The target is the major tail protein of an unclassified Caudoviricetes phage, or possibly one domain of it: MSYNLTRVLNKLPHMIECDLIDGFVSILKFGTNADVDTTTEEDIWSVGGTLTPLVNPETLTISSTEAFDILITGVNGDWDLVSETVSLDGTLDVVTSNEFIGVISAQISPDSPNVNAVNITGTSTVSDTVQFQILANYGQTEMTHFIVPKAHTAFMYSATVTSSRNDNARVRFQQAIDGTTYITKASFETNEAPTQFDFSTIPVSFEERSRIRTRAKATTNNTSVTAVYQILLVKNELLELL

The starting design is a 78-residue minibinder: DELEEEYEELLEEAVDKAIERAKEYDPDLISSETELEVVDVSVVSEDDLSLTANVMLQYTDKDGKVQELALPGVRVTR

Predicted starting complex, target first:
Amino acid sequence: MSYNLTRVLNKLPHMIECDLIDGFVSILKFGTNADVDTTTEEDIWSVGGTLTPLVNPETLTISSTEAFDILITGVNGDWDLVSETVSLDGTLDVVTSNEFIGVISAQISPDSPNVNAVNITGTSTVSDTVQFQILANYGQTEMTHFIVPKAHTAFMYSATVTSSRNDNARVRFQQAIDGTTYITKASFETNEAPTQFDFSTIPVSFEERSRIRTRAKATTNNTSVTAVYQILLVKNELLELL
Amino acid sequence: DELEEEYEELLEEAVDKAIERAKEYDPDLISSETELEVVDVSVVSEDDLSLTANVMLQYTDKDGKVQELALPGVRVTR
């Protein structure tokens, strides 16, 4: 059996999802905001309002009234991807060992027999801002934020943006490189179609040390907005070989 | 030929609409004087009365850096 180059490239996203190609990672981001404001933009995440980026690395303080093991994935002050499991006892807050400049996701342990019945909140220990929340009954975060680690490039190749109303929400995918000054990289209107957009012909790229966020503004009150996007995260050394 | 001409007009309308939106969405970064260049257009769907296209724009910011801006799912109707 042999595959020519065209066949391999057509199957590349599937092979990456199955961890068959070293140096490539496919990442799915999903988030929702249940009540997007009509006058100011909000982040698409389950917390509501806006996420305050961590300019300086900080530990996170994790709290809940339930006992769970929480897996937190994010990026540290060296722009490296890190993961950490925190064990909550249901009474005491727990401080993470790693410092973060941003959270990508958090979830309860897959070994848990139950889903969380109350919210689990991660708050930056020094600046006291909410960085993530696992909503009651969800078991994982619903946040669209991502951080491109050093020595990697992210390519967004699929996105879907929807709203819960007949009206429109304007959604912007934004990038800040090495900081918190954001520019728009992609823009959507939800009233034109809640369809999946394939970026394979016009990919949106995010260079190393980029913060990615999605922000929305609704046209009517009580509008929820959901965004899903897929990223191919590629080590830069492999891009140089192309 | 008349069908091809109407198709091209709808596609041109989708591109024009994408450019207008780009100016509305980032007014602090994209002014009326910013030249937005179309670098790619792909058709997502079409029927007798409408066309939906993904539009990729490019511009040079005030610092001289080339920036990309994607507008997926721009729909036009007749």

The site is mostly strand, including target residues R170, R172 and I183 through E189, along with loop residues such as E192, F199 and I202. The binder's third strand pairs with the target's through backbone hydrogen bonds from A70 to K185 and S187, while its P72 rests on F188, F197 and F199. The binder's first helix and the following loop meet the charged side of the site.

Every structure here is computed, and every effect on binding is a model's assessment of the interface, not a measurement. Each step is compared with the baseline, the best design up to that point. Substitutions always refer to the binder.

What does N54K do on the second strand? Predicted affinity is much lower. N54 only grazes the target's F197, D198 and I202, and with lysine there the model cannot place the binder confidently. A long, charged side chain may sit poorly by this largely hydrophobic patch, despite the nearby aspartate.

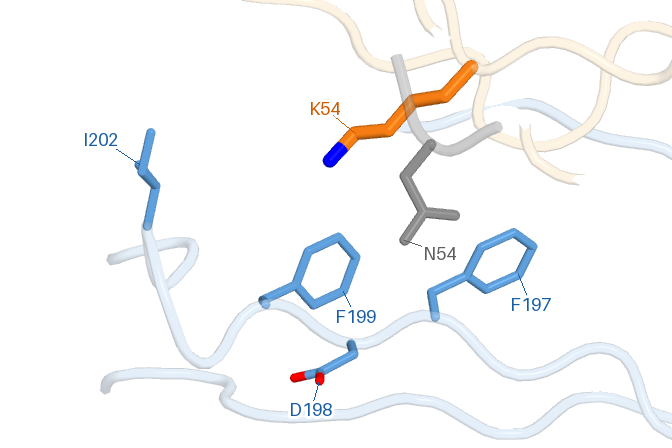
N54K near the target's F197, D198, F199 and I202, with the old side chain in gray, the new one in orange and target residues in blue. In every panel, a dashed line is a polar contact in that particular model; only those that persist from model to model count as bonds in the text.

How about R21H+M56Y, on the first helix and second strand? The pair ranks lower. R21 lies against the target's E189 and forms a salt bridge with E192, while M56 touches I202. Histidine gives up reach and most of the charge, and tyrosine adds rigid bulk, but with no reliable pose neither can be singled out.

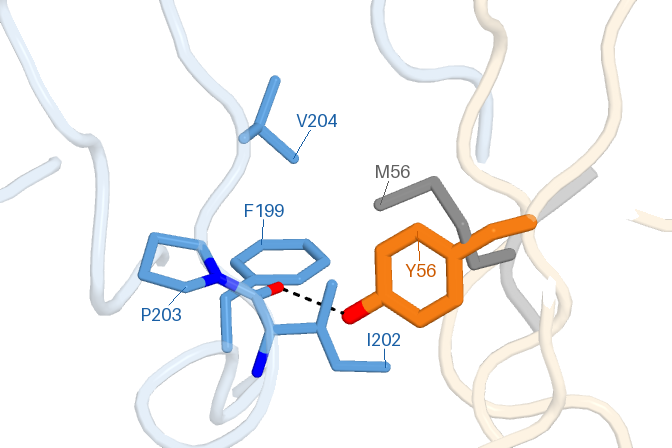
M56Y with the target's F199, I202, P203 and V204.

What happens with G73F on the third strand? It is inferior by the score. Glycine only brushes the target's E192 and F197, whereas phenylalanine packs against A193, P194 and F197. However, the binder's neighboring P72 loses F199, so the new packing may come at the expense of the existing fit.

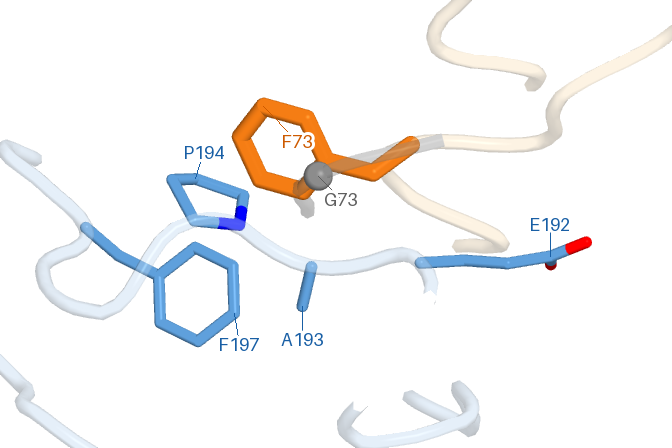
G73F with the target's E192, A193, P194 and F197.

And G73Q, a polar side chain in the same place? It ranks about level with the baseline. Glutamine touches the target's A193 and F197 and hydrogen-bonds to the backbone of Q196. Meanwhile the binder's R21 leaves E189, and Y25 and D26 lose hydrogen bonds involving backbone atoms. The gains and losses seem to cancel, and the starting design stays.

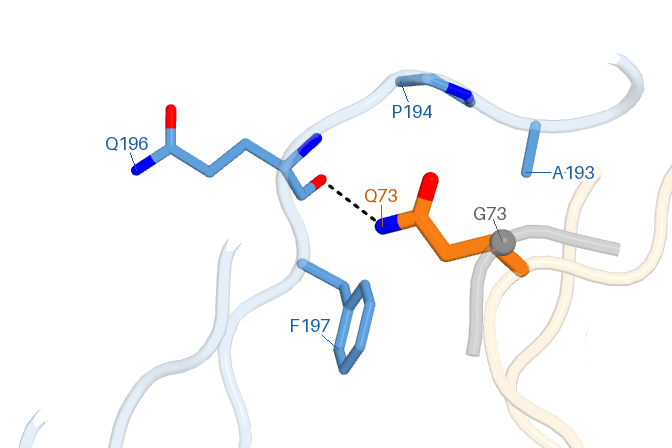
G73Q with the target's A193, P194, Q196 and F197.

How does L29E fare in the loop after the first helix? Predicted affinity is much higher, making this the new baseline. Glutamate rests on the target's I183 just as leucine does. Elsewhere, the binder's Q67 gains a hydrogen bond to K185 and its R75 one to the backbone of N191, while contacts with I202 and the backbone of T184 drop away. An acid plausibly suits a region with R172 and K185 nearby, but it makes no salt bridge in this model, and the contacts do not explain so large a gain.

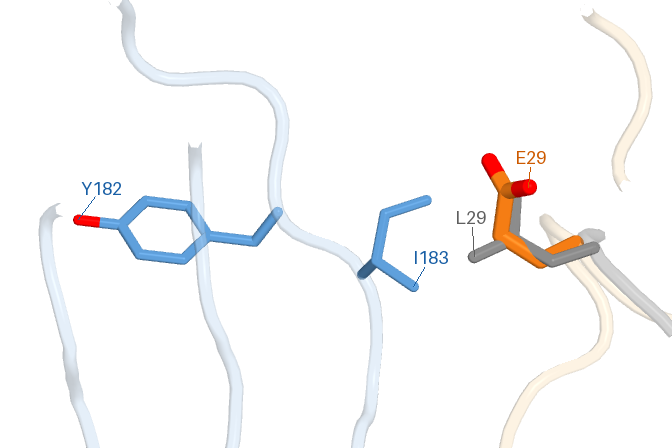
L29E beside the target's Y182 and I183.

What comes of E24W on the first helix? The design ranks far lower. Both side chains merely skim the target's R170, so the large ring finds no real packing, and the binder's R21 loses touch with E189. Removing a negative charge near an arginine may matter, though the contacts say little about the size of the drop.

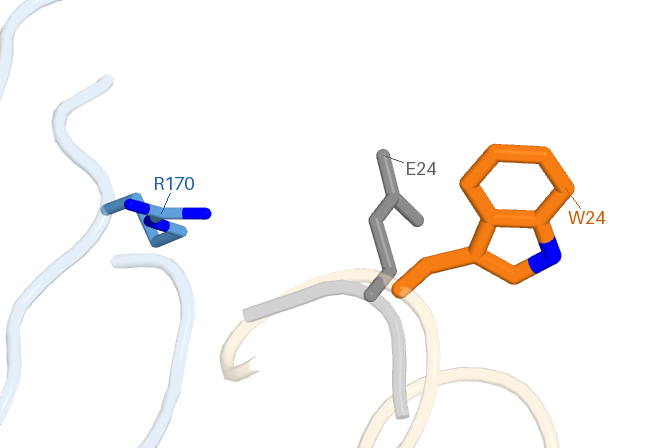
E24W beside the target's R170.

What about R21A, on the same helix? It is far inferior by the score. Arginine's contact with the target's E189 and salt bridge with E192 vanish, and alanine holds on to nothing. The binder's R75 also lets go of N191 and E192. This acidic patch appears to favor a long, positive partner, which would fit the earlier histidine result too.

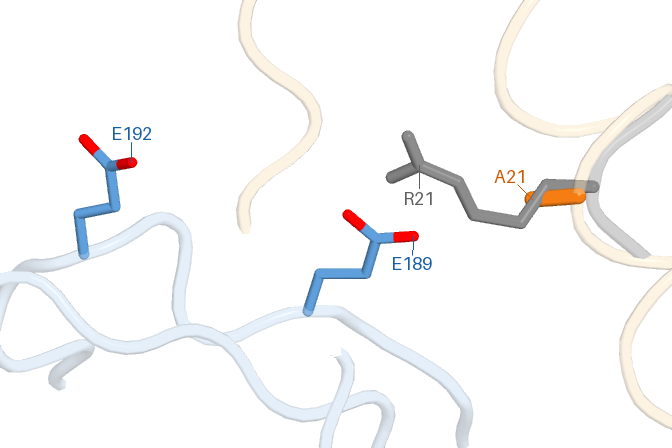
R21A with the target's E189 and E192.

Where does D26N, in the loop, leave the design? Predicted affinity is higher, and the substitution is carried forward. Aspartate forms a salt bridge with the target's R172 and a hydrogen bond with T184. Asparagine hydrogen-bonds to both and packs on T184. The binder's D28 and E29 now form salt bridges with R172, and E29 also bonds to the backbone of T184. Neutralizing one member of a crowded acidic loop may let its neighbors settle around the arginine.

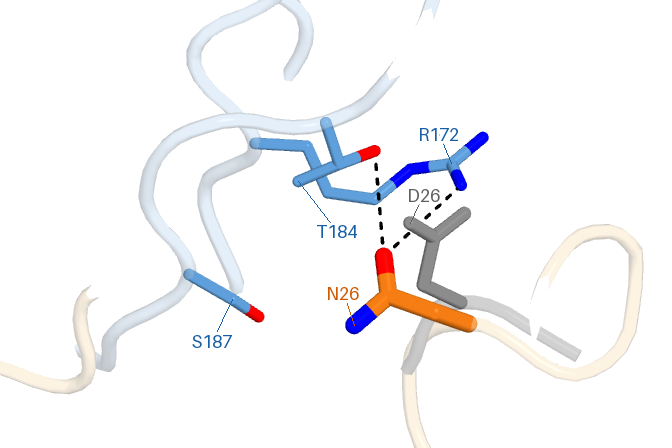
D26N with the target's R172, T184 and S187.

What is the effect of E29M+E68H, in the loop and third strand? The combination ranks far lower. Methionine keeps the contact with the target's I183 but gives up glutamate's salt bridge with R172 and hydrogen bonds with T184. H68 touches I202, and the backbone hydrogen bond from this position to K185 is gone. The binder shifts, with N26 and D28 also losing their bonds to R172. Disruption of the loop network is a plausible cause, but either substitution could contribute.

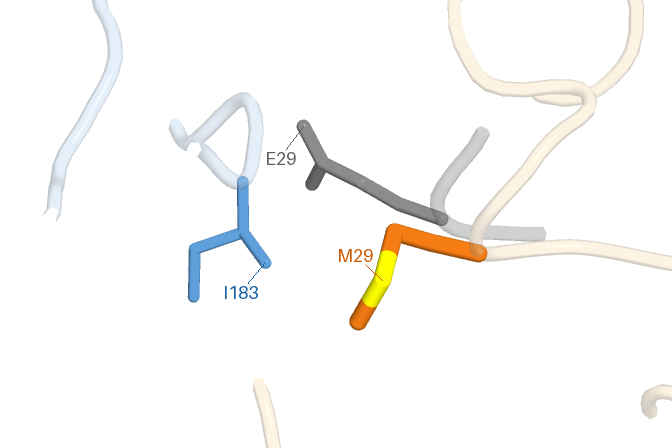
E29M near the target's I183, with the old binder laid onto the new pose.

How does L69I play out on the third strand? Predicted affinity is much lower. Leucine lies across the target's T184, K185 and A186, while isoleucine misses A186. The pose moves, and the binder's K17 and R21 lose their salt bridges with E192. Branching closer to the backbone may change how the strand seats, at least with these neighbors.

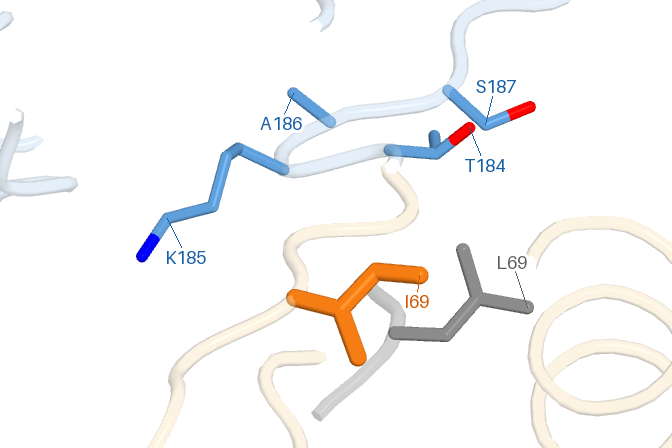
L69I with the target's T184, K185, A186 and S187.

What does V74R bring, further along that strand? It ranks far below the baseline. Valine hardly reaches the target's E192, and although arginine could in principle pair with that acid, no dependable pose emerges. Valine may be needed to support the binder's own fold, but the contacts cannot settle this.

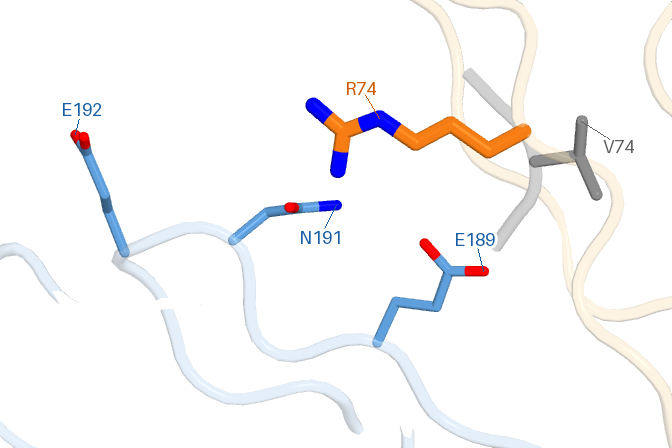
V74R near the target's E189, N191 and E192.

And L69I+A70L together? The pair is superior by the score and becomes the baseline. I69 now packs only on the target's T184. L70 preserves alanine's backbone pairing with K185 and S187 and its contact with A186, and also reaches F199. On the helix, the binder's E24 meets R170 and Y25 packs on S187, though R21 leaves E189.

Since L69I alone ranks far lower on the same baseline, A70L accounts for the turnaround, probably by adding hydrophobic packing to the strand pairing. A70L is never tested alone, so whether isoleucine helps or is simply tolerated remains open.

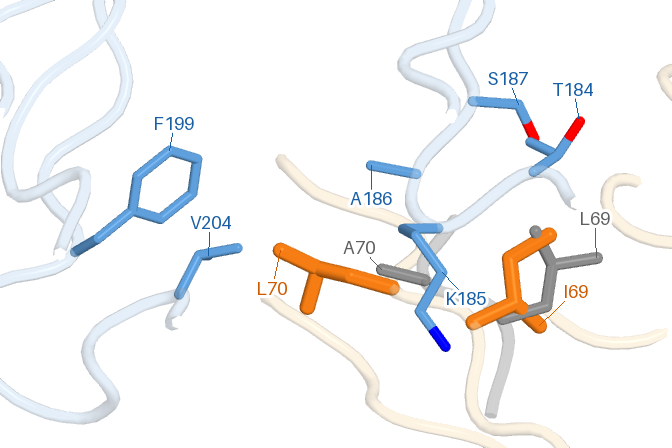
L69I+A70L with the target's T184, K185, A186, S187, F199 and V204.

What changes with N26Q, which lengthens the loop's amide side chain? Predicted affinity is lower. In the current baseline, asparagine hydrogen-bonds to the target's R172, T184 and S187. Glutamine still packs on T184 but keeps only the bond to S187. The extra carbon probably carries the amide past its other partners.

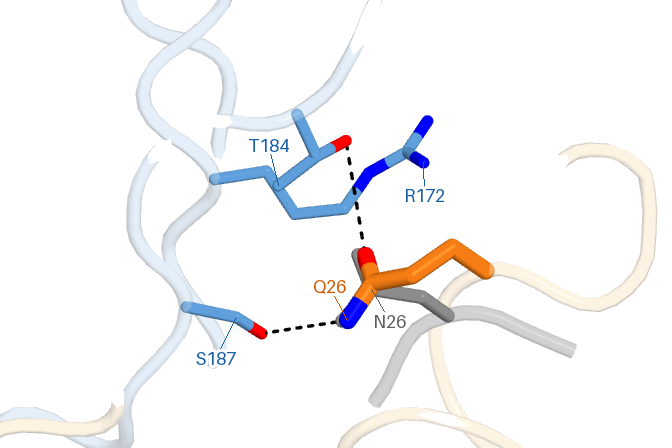
N26Q with the target's R172, T184 and S187.

How does the third strand respond to E68L+I69V? The result is far inferior by the score. In the baseline, the backbone of E68 bonds to the target's K185 and I69 rests on T184. The variant has no trustworthy pose, so the loss of charge at 68 cannot be separated from the smaller side chain at 69.

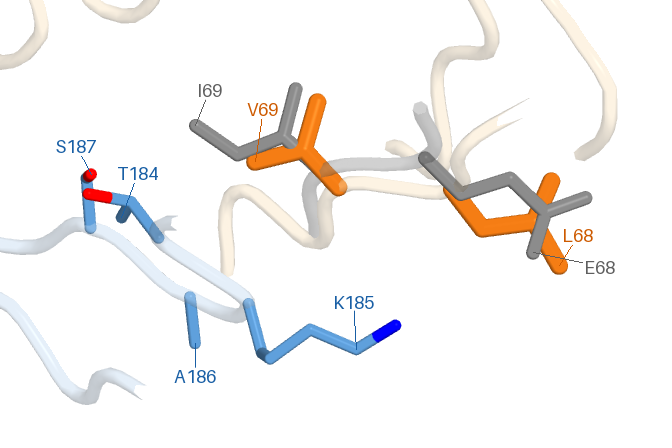
E68L+I69V with the target's T184, K185, A186 and S187.

What about L70D+G73Y, on the same strand? Predicted affinity is much lower, and the binder's placement is uncertain. Aspartate puts a charge where leucine meets the target's A186 and F199, and tyrosine adds a ring where glycine lightly touches the loop around P194. Both are plausible liabilities, but this step does not distinguish them.

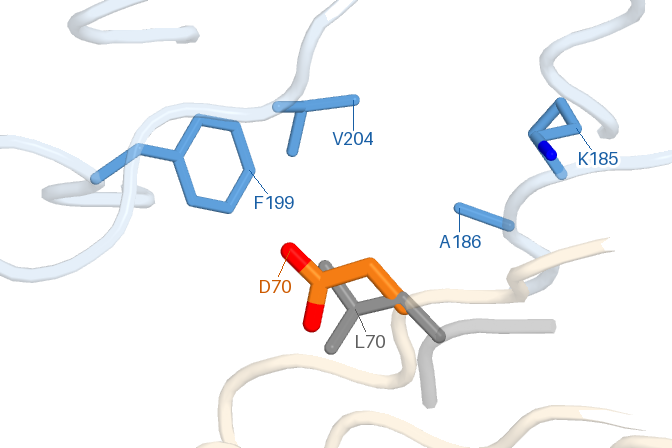
L70D with the target's K185, A186, F199 and V204.

The best design overall carries D26N+L29E+L69I+A70L. It ranks far higher than the start, and its predicted interface is confident: DELEEEYEELLEEAVDKAIERAKEYNPDEISSETELEVVDVSVVSEDDLSLTANVMLQYTDKDGKVQEILLPGVRVTR

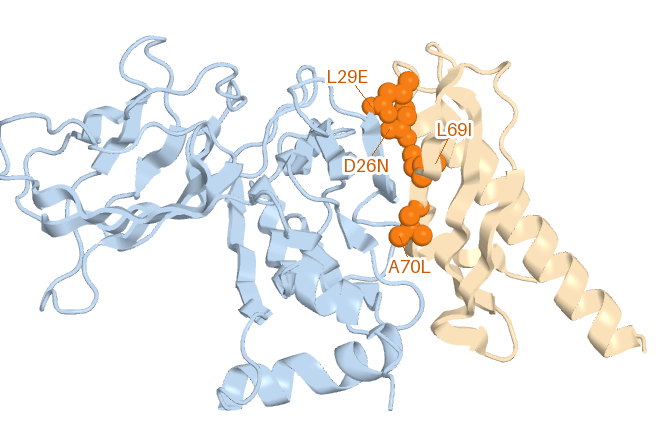
The whole final complex, with the target in pale blue, the binder in pale orange and side chains that differ from the start as orange spheres.

For this target, the predictions favor a binder strand that pairs with K185 and S187, with a hydrophobic side chain such as leucine at binder position 70 reaching F199. The binder's P72 and Y25 provide packing on the target's F188 and nearby residues throughout the final interface's strand and helix regions, though neither is varied here. In the loop, the predictions favor a short, neutral amide at 26 and glutamate at 29, which join D28 around the target's R172 and T184. On the helix, they favor arginine at 21 facing the target's E192, and glutamate at 24 facing R170.

They disfavor long positive side chains at binder positions 54 and 74, bulky rings at 24 and 73, a shortened side chain at 21 and a lengthened amide at 26. Both variants that replace E68 rank far lower, though each carries another substitution. Positions 69 and 70 are best judged together, since isoleucine at 69 is favored only in the design that also has leucine beside it.